An arginine on a target helix, with a long aliphatic stem and a positively charged tip, offers a binder both a surface to pack against and a charge to pair with. Here it belongs to a GIY-YIG domain-containing protein from Alphaproteobacteria, and the binder is a helical miniprotein of 85 residues. All structures and outcomes below are computed predictions, untested by experiment.

Target sequence: MGIGVLRPPPAIASAWQTRPCVYILASRRHGTLYVGVTGDLVRRVWVHREHPSGFCAHYRVDRLVWYEPQTDMIAAIAFEKRLKRWRRAWKIALIEKQNPDWRDLYPELTTGTAGLQAIERPSRQ

Starting binder: QMTPEERLDFAISELKEAKEMLLSAKKPNKEMYEKIIAFLSFLQVAKRAGFDLEELFADPEFQQDLQELQQVIKDVKDYVEKENQ

That arginine is target R82. In the starting complex, F39 and F42 of binder helix 2 lie against it, while D65 and E68 of binder helix 4 form salt bridges with it. Binder F51, in a loop, sits among target W86, W90, A93 and L94. Binder S41 hydrogen-bonds to target Q70, and binder R48 pairs with the target's own E68. Each mutant is made from, and compared with, the current lead, initially this starting design.

With E34K in place, predicted binding is about the same as for the current lead. This helix 2 position rests on target I74 with either side chain, and lysine also reaches target D72. Reversing the charge beside an aspartate brings no evident benefit, and the mutation is not kept.

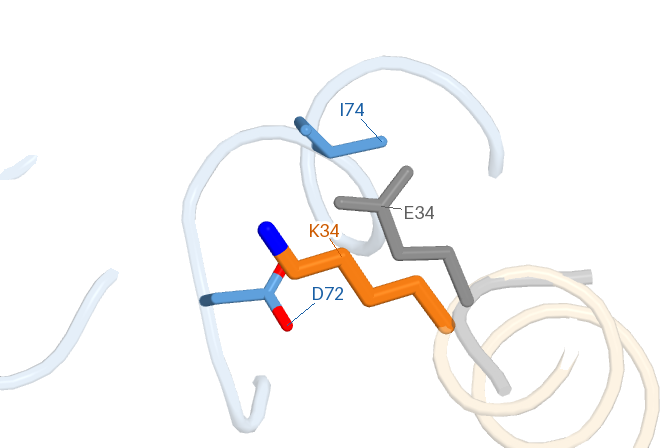
E34K beside target D72 and I74, with the old binder overlaid on the new pose, the old side chain gray, the new one orange and target residues blue. Dashes in these pictures mark polar contacts in a single prediction; some don't hold up in repeat predictions, and the text doesn't count them.

A46H brings a large predicted loss in complex formation. The helix 2 alanine lies against target W86, and with histidine the binder has no reliable placement. A methyl group probably fits a gap too narrow for an imidazole ring.

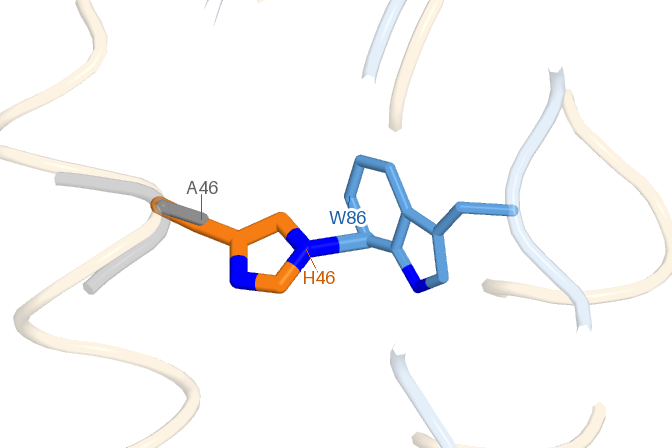
A46H next to target W86.

After A49W, modelled binding deteriorates. Binder A49, late in helix 2, touches target L94, whereas the mutant's docking is uncertain. Tryptophan is hydrophobic enough to suit a leucine, so bulk is the likelier problem.

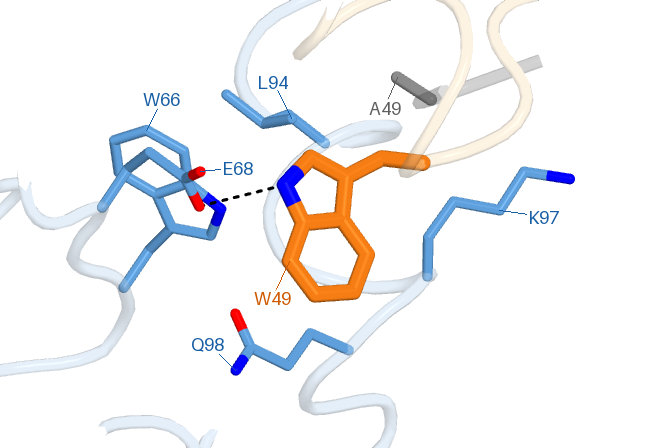
A49W among target W66, E68, L94, K97 and Q98.

The expected consequence of F39D is preserved binding. On helix 2, the phenylalanine's packing against target R82 gives way to a salt bridge with the same residue. These two ways of engaging an arginine appear roughly equivalent here, and the current lead keeps F39.

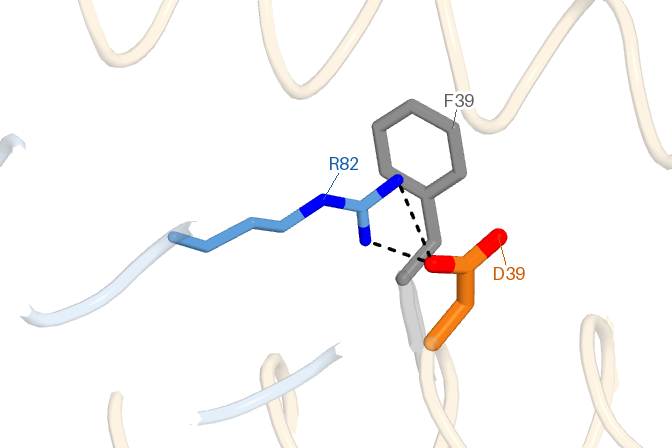
F39D with target R82.

With A38I+F51W+E61L+E68D in the binder, predicted binding is far weaker. Beforehand, A38 and E61 only graze target A78 and R85 respectively, F51 occupies the tryptophan-lined patch, and binder E68 pairs with target R82. No dependable complex emerges afterwards. Crowding at 38 or 51 is plausible, as is a shortened reach at 68, but the effects cannot be separated.

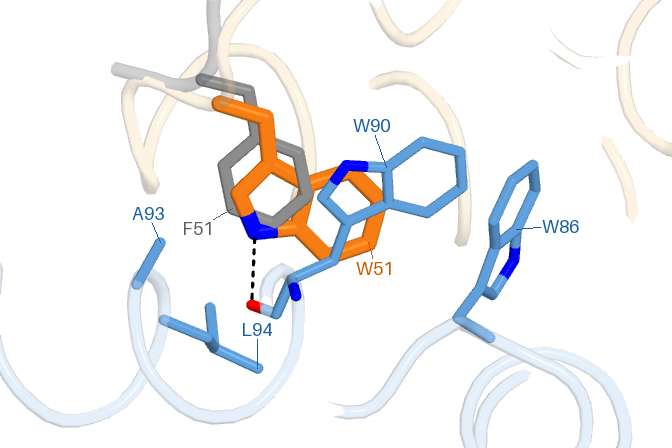
F51W among target W86, W90, A93 and L94.

For F42Q, the computed effect on complex formation is a loss. Binder F42, midway along helix 2, contacts target F79, R82, L83 and W86, while the glutamine mutant cannot be placed with confidence. A fairly long polar side chain may be awkward in these largely nonpolar surroundings.

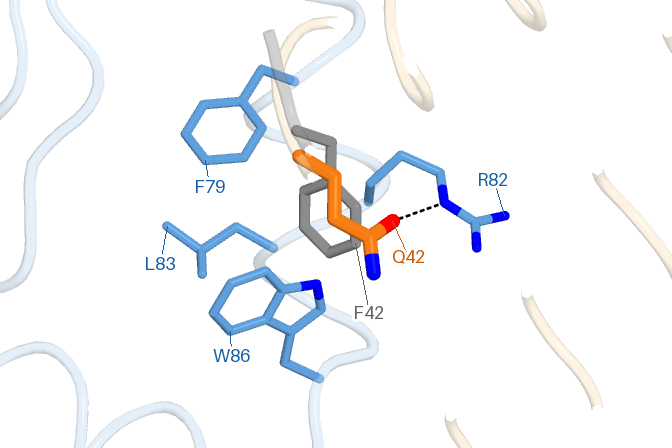
F42Q among target F79, R82, L83 and W86.

Predicted binding deteriorates sharply after E34S+A38E+F42V+L56Q. The original binder residues meet target I74, A78 (lightly), the patch around F79, and W90, respectively, and the new contacts are uncertain. Putting a charge near target A78 could be costly, as could making helix 3 more polar opposite W90, though no single mutation can be blamed.

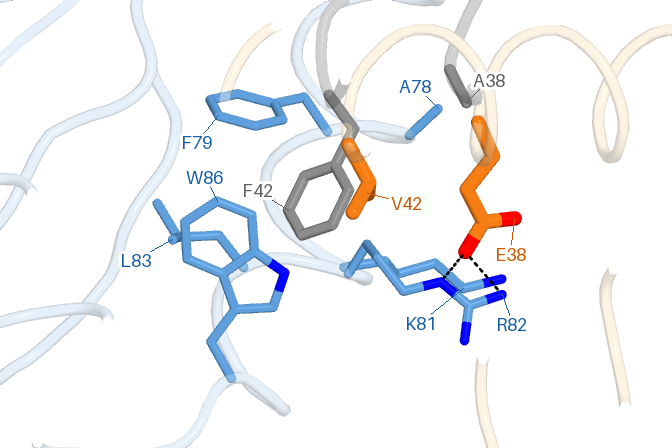
F42V+A38E near target A78, F79, R82, L83 and W86.

E34K+K35P+V45I+A49Y results in weakened binding in the model, with no trustworthy pose. In the current lead, V45 touches target E68 and F79, A49 touches target L94, and K35 has no stable partner. E34K alone is neutral, so suspicion falls elsewhere: proline may distort helix 2, and tyrosine may crowd position 49 as tryptophan seems to.

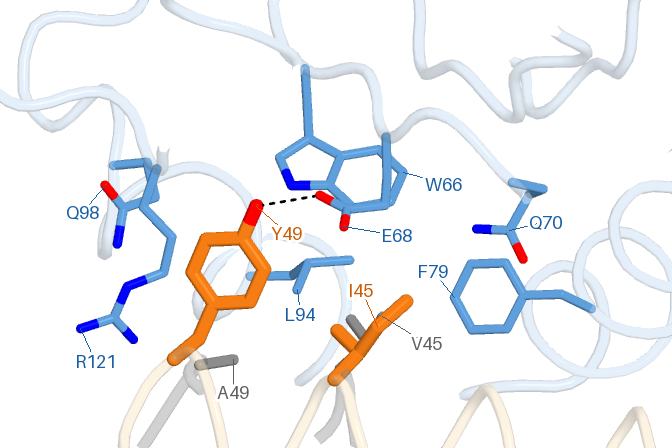
A49Y+V45I near target W66, E68, Q70, F79 and L94.

With E34K+S41V+A46G+E55I in place, binding is expected to be weaker, and the docking is again unresolved. Valine cannot make the side-chain hydrogen bond from binder S41 to target Q70. Glycine removes the methyl against target W86 and tends to loosen helices. Either could contribute, as could replacing E55 on helix 3, which only brushes target W90.

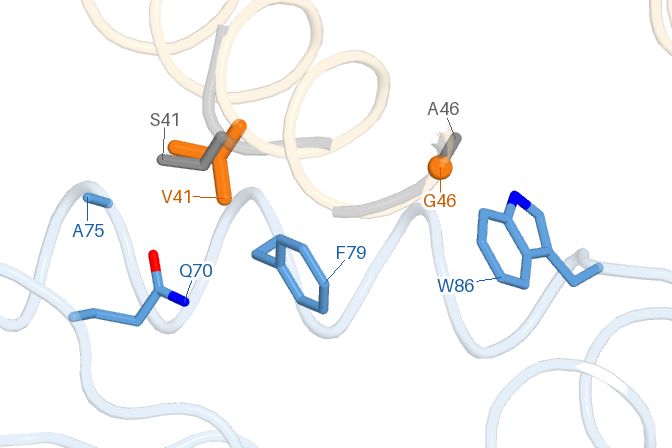
S41V+A46G with target Q70, A75, F79 and W86.

E34A+I37A+E61Q+Q67E brings a predicted gain in complex formation and becomes the current lead. On helix 2, A34 still meets target I74, position 37 shifts its faint contact from target A75 to T71, and S41 gains packing with target F79. On helix 4, Q61 settles against target R85, which the glutamate only grazes, while position 67 remains without a steady partner. Smaller side chains may let helix 2 seat better, but the credit belongs to the set.

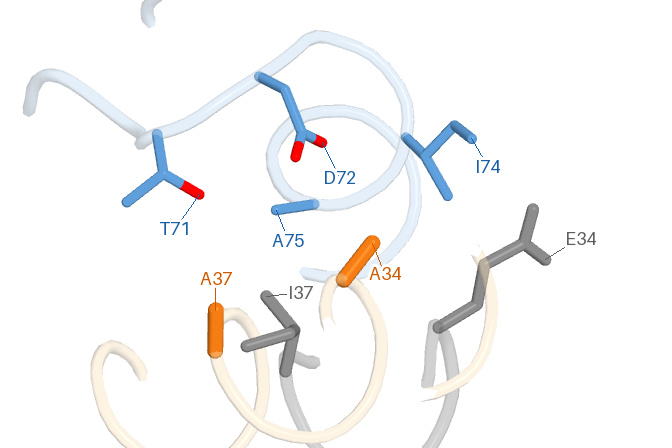
E34A+I37A beside target T71, D72, I74 and A75.

After D65E, modelled binding improves, and the mutation is carried forward. The helix 4 aspartate pairs with target R82 and R85, the longer glutamate with R82 alone. Elsewhere, binder K30 and Y33 now lie against target I74, and Y33 hydrogen-bonds to target D72, while binder F42 and A46 lose their packing with target F79 and W86 respectively. One extra methylene seems to shift how the binder sits, so the benefit may arise far from the mutation.

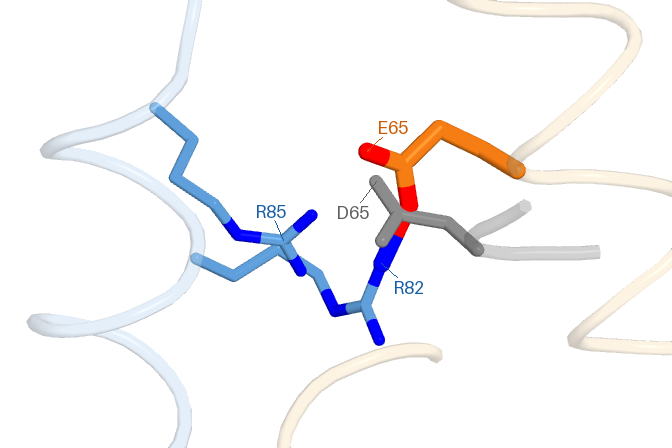
D65E with target R82 and R85.

The predicted consequence of E65K is greatly weakened binding. The salt bridge gives way to a positive charge close to target R82, making repulsion the likely cause. Binder F42 regains target F79, but binder A49 loses target L94. The current lead keeps its glutamate.

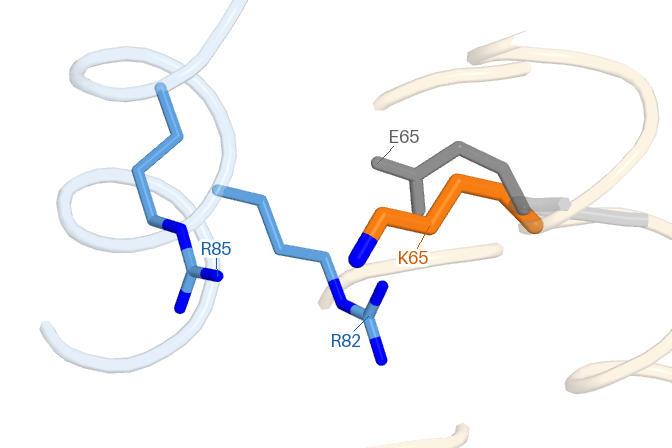
E65K with target R82 and R85.

With A38D+S41D+Q61E+N84Q in place, computed binding is far weaker. In the current lead, A38 rests on target A78, and S41 engages target Q70 and F79. Binder Q61 hydrogen-bonds to the backbone of target R85 and touches R87 and W90, while binder N84 makes no lasting contact. The mutant has no reliable pose. Burying carboxylates against target A78 and F79 would mean stripping away their water, a plausible penalty that this combination cannot isolate.

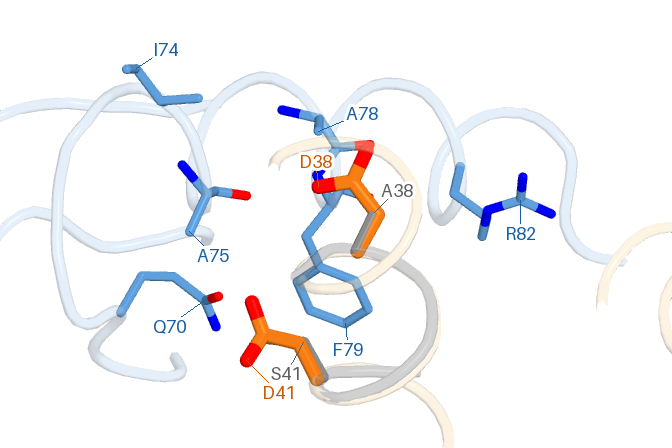
S41D+A38D overlaid on the earlier design's pose, near target Q70, A75, A78, F79 and R82.

For K30A, the expected effect on complex formation is a loss. The lysine, early in helix 2, lies against target I74, whereas alanine makes no steady contact, and binder A49 also parts from target L94. Lysine's methylene chain probably serves as a hydrophobic surface here, so a charged residue can matter for more than its charge.

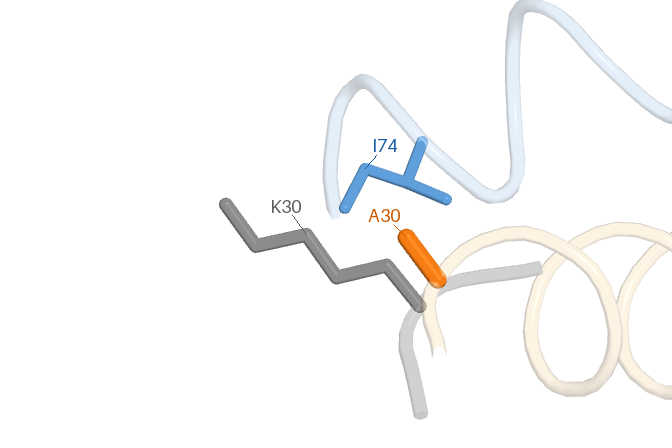
K30A beside target I74.

Predicted binding deteriorates greatly after A34S+A38V+R48Y+F51V. There are new contacts: binder S34 hydrogen-bonds to target D72, V38 spreads over target A75, A78 and F79, and Y48 meets target K97 and Q98. Binder F42, A46 and E55 gain contacts too. However, the salt bridge to target E68 disappears, V51 keeps both target tryptophans but misses A93 and L94, and binder K30 and Y33 let go of the target. The lost interactions apparently outweigh the new ones, though each mutation's share is unknown.

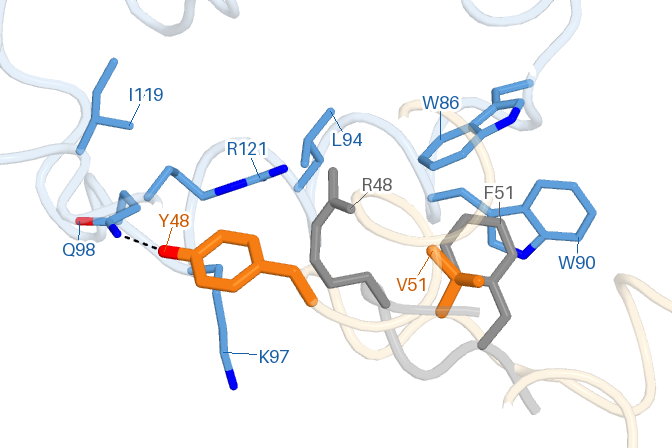
F51V+R48Y near target W86, W90, L94, K97 and Q98.

F42S results in strengthened binding in the model, and this mutant becomes the current lead. Phenylalanine presses on target R82 and W86, whereas serine only skims them and F79, and binder A38 gains packing against R82. A very small residue may let helix 2 settle in a way the longer glutamine does not. F42Q is made in an earlier background, however, where the ring has more partners, and the contacts do not fully explain the difference.

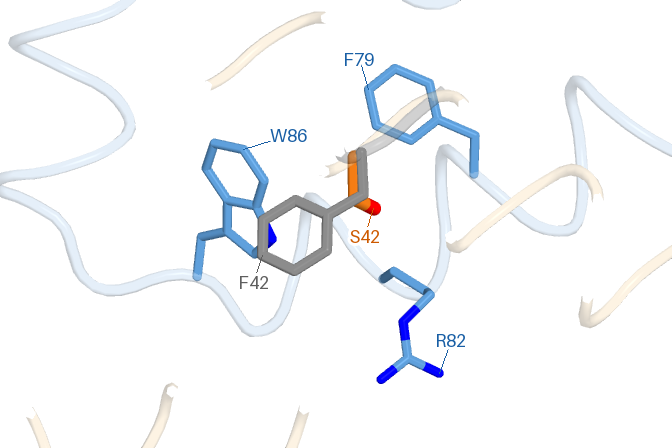
F42S with target F79, R82 and W86.

With E65D in place, predicted binding is about the same, so the current lead retains E65. Either acid forms the salt bridge with target R82. Given the earlier gain from D65E, the value of the extra length seems to depend on the rest of the interface, which now includes binder S42.

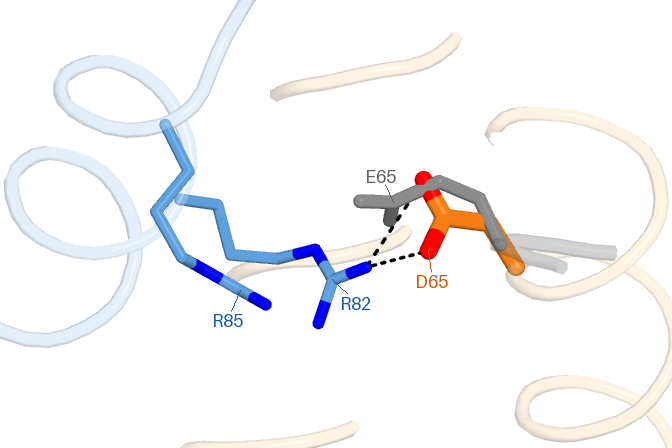
E65D with target R82 and R85.

The best design overall carries E34A+I37A+F42S+E61Q+D65E+Q67E. It is predicted to bind far better than the starting design, and its interface is modelled with confidence.

Final binder: QMTPEERLDFAISELKEAKEMLLSAKKPNKEMYAKIAAFLSSLQVAKRAGFDLEELFADPQFQQELEELQQVIKDVKDYVEKENQ

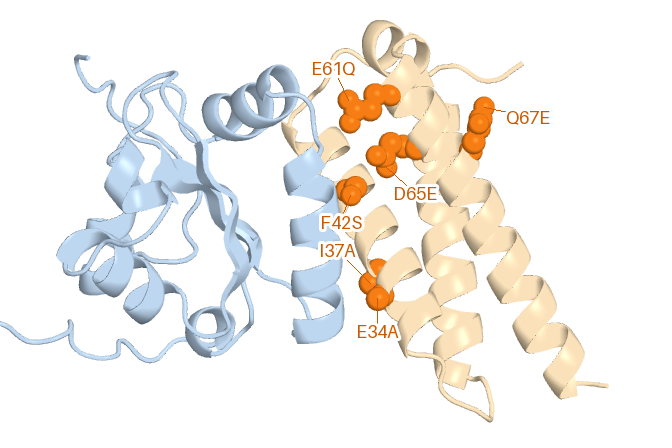
The final complex, with the target pale blue, the binder pale orange and side chains that differ from the start as orange spheres.

The predictions favor a binder that meets target R82 with acids at positions 65 and 68, supported by A38 and by either phenylalanine or aspartate at 39. They favor hydrophobic cover for target W86, W90, A93 and L94, supplied by binder F51 with help from V45, A49 and L56. At the other end of the site, binder K30 and Y33 provide a long chain and a ring against target I74. Polar contacts complete the favored interface: binder Y33 to target D72, S41 to target Q70, R48 to target E68, D59 to target R87, and Q61 to the backbone of target R85.

Along binder helix 2, the predictions favor small side chains, with alanine at 38, 46 and 49 and, in the later background, serine at 42. They argue against a positive charge at 65, bulky rings at 46 or 49, glutamine at 42 in the starting background, and trimming K30 to alanine. Acids at 38 or 41, proline within helix 2 and replacements for F51 also look unfavorable, although that evidence comes only from combined mutations.